The target was the ribosome maturation factor RimM from an unclassified Spiroplasma.

Target sequence: MIKDNLALVGKIAGTHGIKGELKVYWFTETKDIDIKINDFVFVKNESTFDVFKIRQLTDLYIKKPLIQFDEYENINHVQKLVGKEIYIKKELVTELDDYSCLGFDAIFENKKGKVIDFLDNSIYMTYKVEFKDKTIWIPGVDDYLKEIDFDNQKITFINIEGLA

Starting minibinder sequence: PIKLPTREDLMFLIEVAIKMHRNEATPEEIARFREVMREYKDDLDLHDAINLYFLEGEGALDTLQRYIDSWRRRSQ

Co-folded model of the target and the binder:
């Protein structure tokens, strides 16, 4: 019942230091996770969830994100949490669209291909698209990209006839 | 067969859950709360009712009352 109100957001990867800090692998590649200190988290323990309040929280996007729970200041008390999954209130989680479009149907006029690879240069995506006759790299910029339909997993290109 | 909470433990869990939500629980109360919740780890309805309070606050009171009514019948 309560699980229907929760979203899985991470896994406790290990301990850090002696004051009960925990390393967490957050699933930020597919989720926008909106948590802060004093929010409650739920750690799955067999068929139930144990509730914890966030006392300290680092930025979720750094190399080694840490969390510390209220009243768990001793490494001996938190070691048993290692390997367990973290859930939060569903309203704090937004599932992210996959702008890499890997595996999407690629559409150009009447031709259909597949996105088989991508390159992210921090300015725009470039898509490797396999059509029946050839495979081409298409920059994801307005000159060539008409739209992305995330619901149907389709990406539509224009003006690509000159690309090789 | 499931181990049901005593009246004293159930009242304690409810009181401390409210205090935890309000930032009024002591370290000792939180530690004890967690121990008591683990003692009744097989009472899934208890866990659902108590944990829903942390999600919804007063919105969970109907669920909590339904648990208490069922618990009274099962404890007799």
């Amino acid at each position: 019942m309560i699980k229907d109100n929760l979203a899985l957001v991470g896994k406790i990867a290990g301990t850090h230091g002696i004051k009960g800090e925990l390393k967490v692998y957050w699933f930020t590649e597919t989720k926008d996770i909106d948590i802060k200190i004093n929010d409650f988290v739920f750690v799955k323990n067999e068929s139930t969830f144990d509730v914890f309040k966030i006392r300290q929280l680092t930025d979720l996007y750094i190399k080694k994100p840490l969390i510390q729970f209220d009243e768990y200041e001793n490494i001996n008390h938190v070691q048993k949490l290692v390997g367990k999954e973290i859930y939060i209130k569903k309203e704090l989680v937004t599932e992210l669209d996959d702008y890499s479009c890997l595996g999407f149907d690629a559409i150009f006029e009447n031709k259909k291909g597949k996105v088989i690879d991508f390159l992210d240069n921090s300015i725009y995506m470039t898509y490797k698209v396999e059509f029946k006759d050839k495979t081409i790299w298409i920059p994801g910029v307005d000159d060539y990209l008409k739209e992305i339909d995330f619901d149907n997993q389709k990406i539509t290109f224009i003006n690509i006839e000159g690309l090789a | 067969p499931i181990k049901l909470p005593t009246r004293e433990d159930l009242m304690f869990l409810i009181e401390v859950a409210i205090k935890m939500h309000r930032n009024e629980a002591t370290p000792e109360e939180i530690a004890r709360f967690r121990e008591v919740m683990r003692e009744y780890k097989d009472d899934l309805d208890l866990h659902d009712a108590i944990n829903l309070y942390f999600l919804e606050g007063e919105g969970a009171l109907d669920t909590l009352q339904r648990y208490i009514d069922s618990w009274r019948r099962r404890s007799q």

Every structure and binding outcome described here was predicted by computation, and none was measured.

For D48W, the model indicated severely impaired binding relative to the starting design. D48, in the binder's third helix, lay against target M1 and I2, and tryptophan reached the same residues. Elsewhere, the hydrogen bonds from the binder's M20 backbone to target K53 and from binder R38 to target T48 were lost, while binder P27 and I30 shifted their contacts. The bulky indole may have displaced the binder from its original position. The starting design remained the current lead.

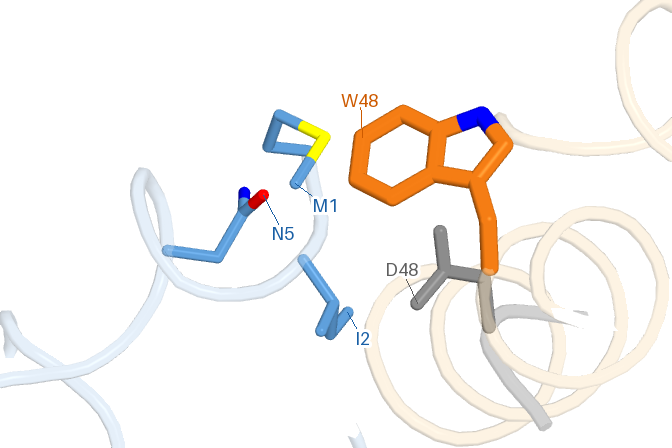
D48W beside target M1, I2 and N5, with the old side chain in gray, the new one in orange and target residues in blue. Only one of the repeated predictions is pictured each time, with dashes for its possible hydrogen bonds; the text goes by what most predictions agree on, which may be fewer bonds.

With H47W, predicted binding moved sharply downward. Binder H47, also in the third helix, rested on target T48, and tryptophan extended this contact to F49 and D50. However, the M20 backbone again lost its hydrogen bond to target K53, binder L55 left target L6, and contacts along the second helix rearranged. The larger ring apparently gained local contact at the expense of the overall fit, and it was not retained.

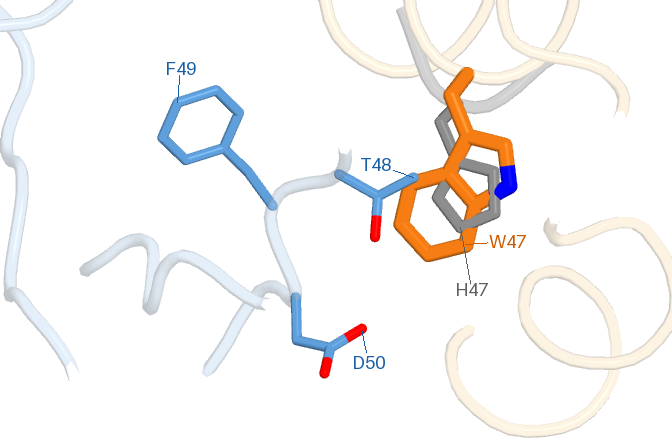
H47W with target T48, F49 and D50.

A binder carrying H21R was expected to bind more strongly. In the first helix, H21 had only grazed target F40 and K53, whereas arginine settled against F40. Binder L52 also came into contact with target I2. The long, flexible arginine side chain can lie along an aromatic ring, which may account for part of the gain. This variant became the current lead.

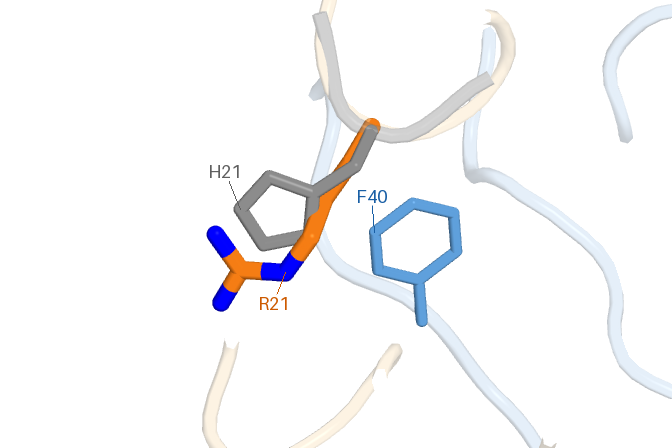
H21R with target F40.

Our calculations indicated that I30Q was roughly neutral toward complex formation. I30, in the binder's second helix, lay against target E71. Glutamine kept that contact and also reached target D70, forming a hydrogen bond, while binder M20 and P27 gained contacts with target F40 and E71, respectively. An amide suits such acidic neighbors, but the new bond may only have offset the cost of removing water from the polar groups. The current lead kept I30.

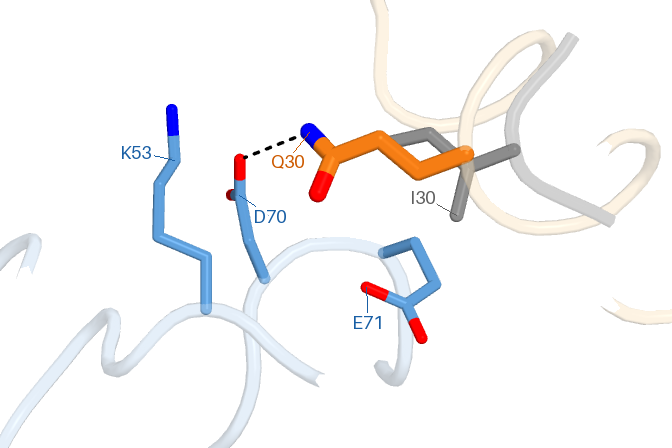
I30Q with target K53, D70 and E71.

D48E disfavored binding in the model. In the current lead, binder D48 contacted target M1 and I2 and was hydrogen-bonded to the I2 backbone. Glutamate preserved these interactions, but binder N51 and L52 lost contact with I2, although binder R34 gained contact with target Y72. Since the charge was unchanged, the extra methylene group probably disturbed the fit around the target's N-terminus. Aspartate was kept.

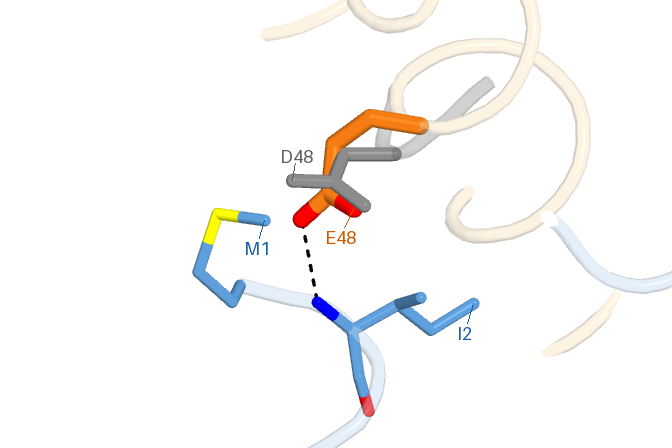
D48E with target M1 and I2.

The prediction for L55K was greatly impaired binding. L55, in the binder's third helix, had nestled among target I2, N5, L6, F42 and K89, with a backbone hydrogen bond to K89. With lysine, the binder could not be placed reliably, so no new contacts could be assigned. A positive charge is likely a poor match for a largely nonpolar site that is already bordered by a lysine. The substitution was dropped.

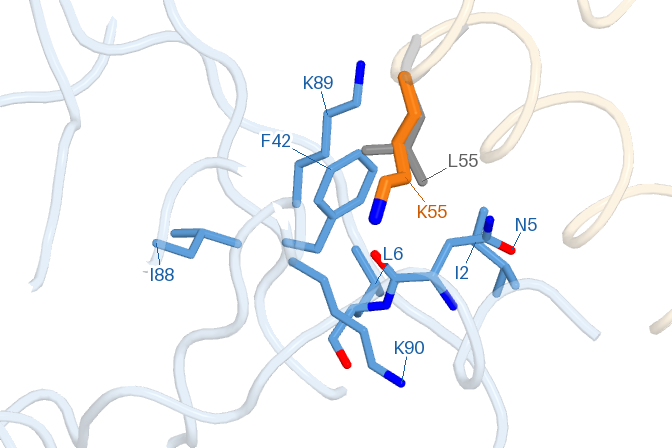
L55K, laid onto the current lead's pose, with target I2, N5, L6, F42, I88, K89 and K90.

N51S sent computed binding steeply downward. Binder N51, one helical turn before L55, touched target I2 and F42 and formed a hydrogen bond with the backbone of F49, in a target strand. Serine maintained the contacts with I2 and F42 but lost the bond. Its hydroxyl was presumably too close to the helix to reach the strand, which suggested that the asparagine amide was an important anchor. N51 was retained.

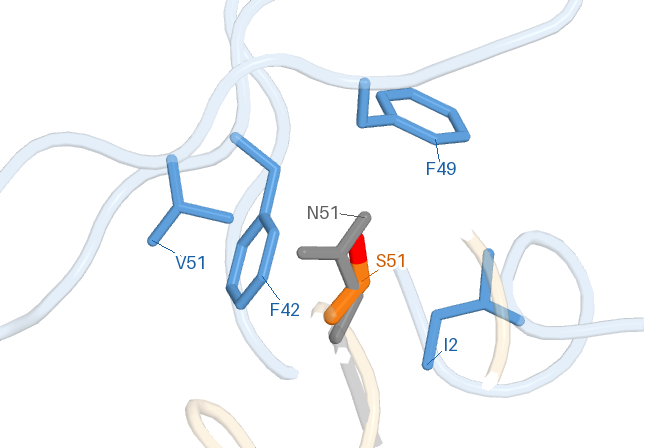
N51S with target I2, F42, F49 and V51.

With L44N, the binder was predicted to bind far less strongly. L44, in the third helix, had rested against S47 in a target loop, whereas asparagine only brushed target S47 and T48. Leucine may have shielded this edge of the interface or stabilized its own helix, which asparagine does less well. The small change in contacts did not by itself explain so large an effect. The current lead was unchanged.

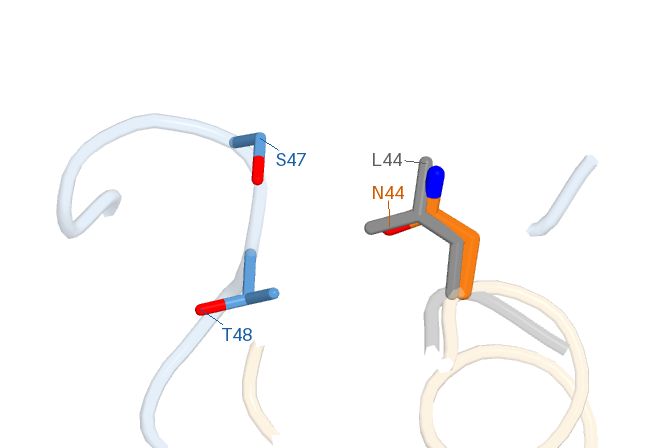
L44N with target S47 and T48.

Calculations on D48W, this time in the H21R background, indicated that it strongly disfavored complex formation. Tryptophan still touched target M1 and I2, but the aspartate's hydrogen bond to the I2 backbone was gone. Loss of that bond could not be the whole explanation at this position, because glutamate had kept it and was also unfavorable. Taken together, the variants suggested a preference for a short side chain, and D48 stayed.

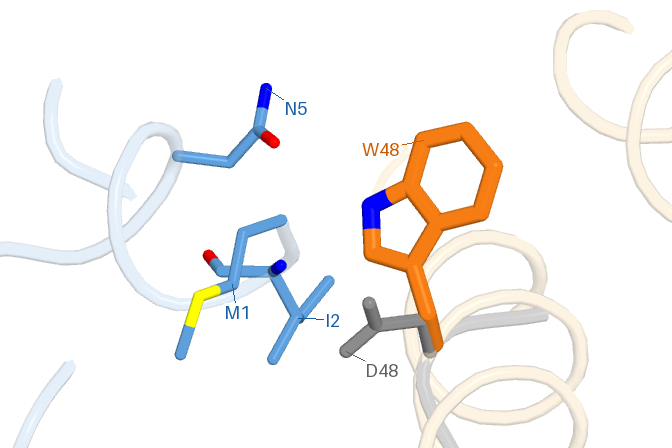
D48W in the H21R background, with target M1, I2 and N5.

L52D had an unfavorable influence on modelled binding. In the current lead, L52 of the binder's third helix lay against target I2, and aspartate made only marginal contact there. A short, charged side chain is a poor partner for isoleucine, so the decline probably reflected lost hydrophobic contact. The substitution was not carried forward.

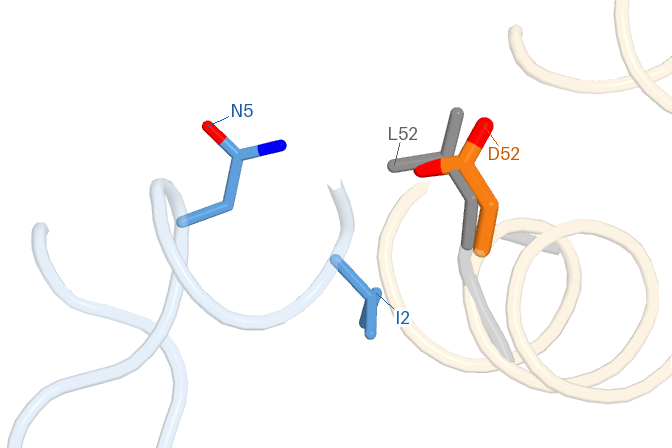
L52D with target I2 and N5.

For L55W, the model indicated markedly impaired binding. As with lysine at this binder position, no reliable arrangement of the complex emerged. Tryptophan is hydrophobic, but it may have been too large for the space that leucine occupied among target I2, N5, L6, F42 and K89. The site thus appeared to constrain both size and polarity, and L55 was kept.

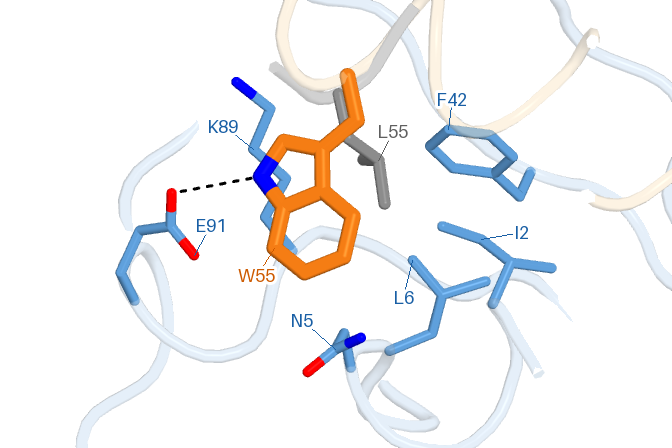
L55W with target I2, N5, L6, F42, K89 and E91.

Under R38K, predicted binding shifted downward. R38, in the binder's second helix, formed a hydrogen bond with target T48 and a salt bridge with target D50. Lysine made neither and instead lay near the similarly charged K80 of the target; binder R34 gained contact with target Y72. Positive charge alone was apparently insufficient, perhaps because lysine lacks the reach and the several hydrogen-bond donors of arginine. The current lead retained R38.

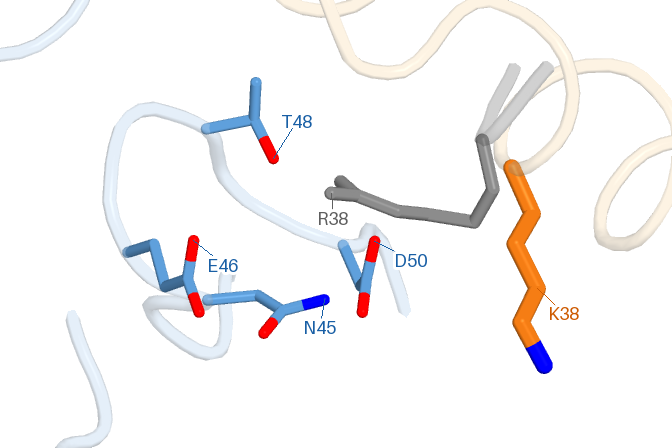
R38K with target N45, E46, T48 and D50.

The binder was expected to bind more strongly with F54I. F54, in the third helix, had lain against target F40, F42 and V51, whereas isoleucine only skimmed F42 and V51. Binder M20 now contacted target F40 and V51, and binder P27 reached target D70. Meanwhile, the M20 backbone lost its bond to target K53, and binder R21 and I30 left target F40 and E71, respectively. The smaller side chain may have let M20 settle onto the hydrophobic patch, although the contacts alone did not establish why the exchange was favorable. H21R/F54I became the current lead.

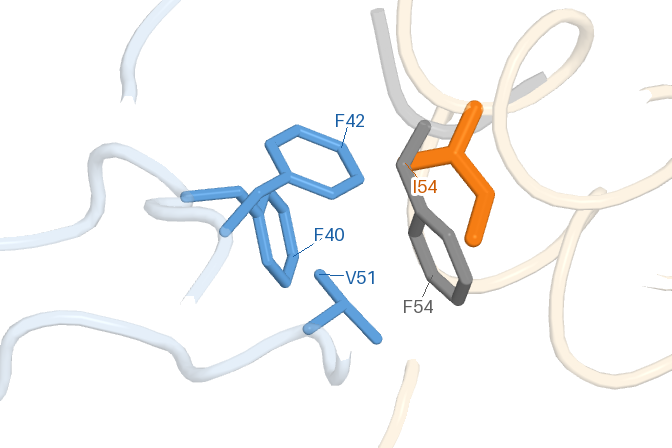
F54I with target F40, F42 and V51.

Our calculations showed R38I strongly disfavoring complex formation. In the new lead, binder R38 touched target N45 while keeping its hydrogen bond to T48 and its salt bridge with D50. Isoleucine retained only a faint contact with D50. A short, branched hydrocarbon can supply neither polar interaction, which probably explained the loss. It was not adopted.

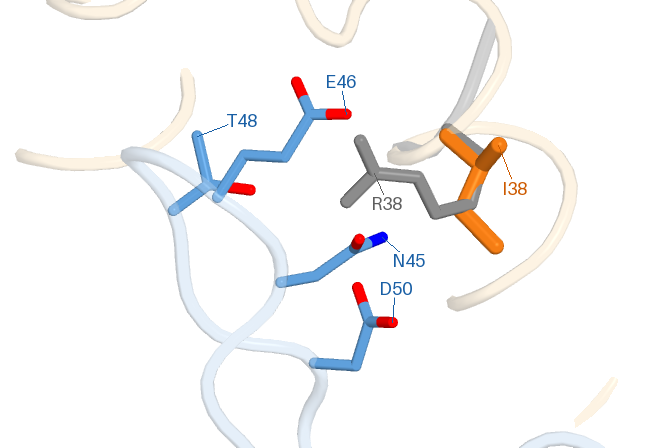
R38I with target N45, E46, T48 and D50.

R38M disfavored binding in the model, though less severely than isoleucine had. Methionine made only glancing contact with target N45, and the binder's bonds to target T48 and D50 were absent. Its flexible, unbranched chain may have been easier to accommodate, but all the replacements at this position pointed to a need for the guanidinium group. R38 was again kept.

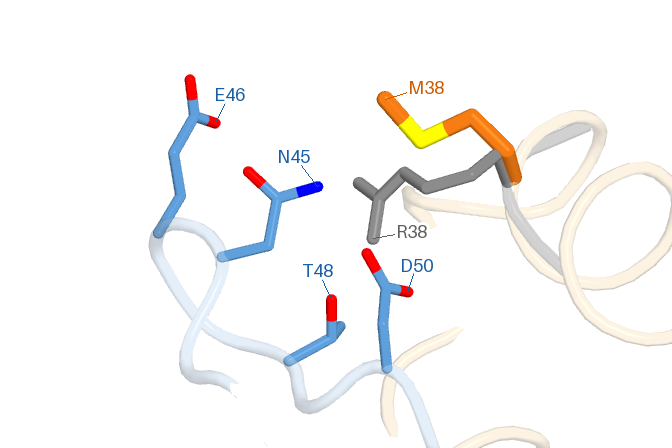
R38M with target N45, E46, T48 and D50.

The computed result for R34D was severely impaired binding. R34, one turn before R38 in the binder's second helix, had formed a hydrogen bond with the backbone of target V51, lain against F52 and made a salt bridge with D70. The aspartate variant gave no dependable model of the complex. Shortening the side chain and reversing its charge would be expected to remove these interactions and introduce repulsion from D70. The current lead was unchanged.

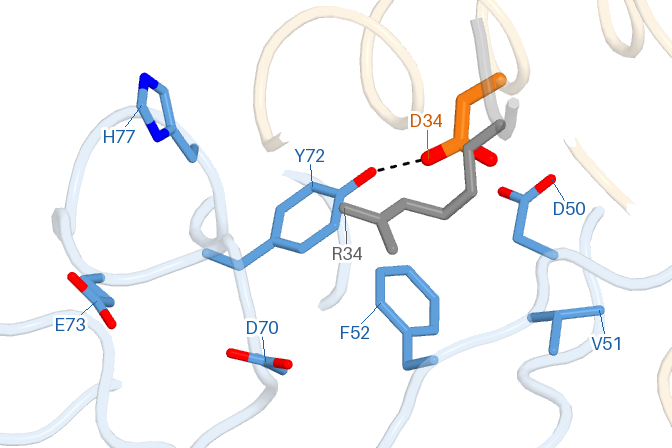
R34D with target D50, V51, F52, D70, Y72, E73 and H77.

The best design overall was H21R/F54I, which had a confidently modelled interface and was predicted to bind far better than the starting design.

Final minibinder sequence: PIKLPTREDLMFLIEVAIKMRRNEATPEEIARFREVMREYKDDLDLHDAINLYILEGEGALDTLQRYIDSWRRRSQ

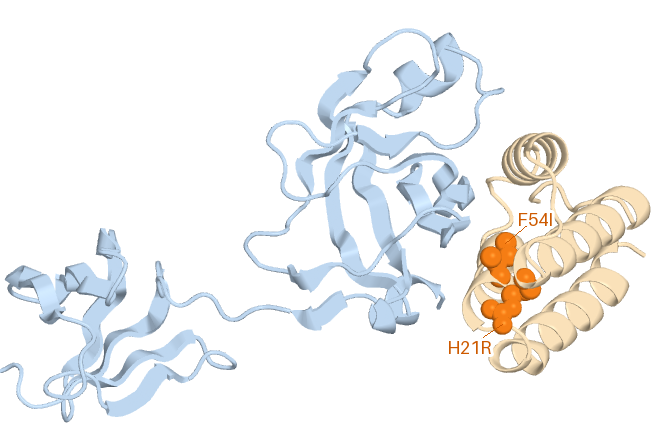
The whole final complex, with the target in pale blue, the binder in pale orange and the side chains at the H21R and F54I substitutions as orange spheres.

Overall, the predictions favored a binder that combined polar anchors on the target's strands with closely fitted hydrophobic contacts. In the binder's second helix, they favored arginine at position 34, engaging the target's V51 backbone, F52 and D70, and at position 38, engaging target N45, T48 and D50. In the third helix, they favored asparagine at 51 for its bond to the target's F49 backbone, leucine at 55 against target N5, L6, F42 and K89, and a short aspartate at 48 beside target M1. Near target F40 and V51, isoleucine was preferred to phenylalanine at binder position 54, with binder M20 covering that patch. Arginine at 21 and leucine at 44 and 52 were also favored when tested, although none made substantial target contact in the final model, and position 30 accepted isoleucine or glutamine. The predictions argued against tryptophan at binder positions 47, 48 and 55, glutamate at 48, lysine at 55, short polar replacements at 44, 51 and 52, charge reversal at 34, and lysine or nonpolar substitutes for R38.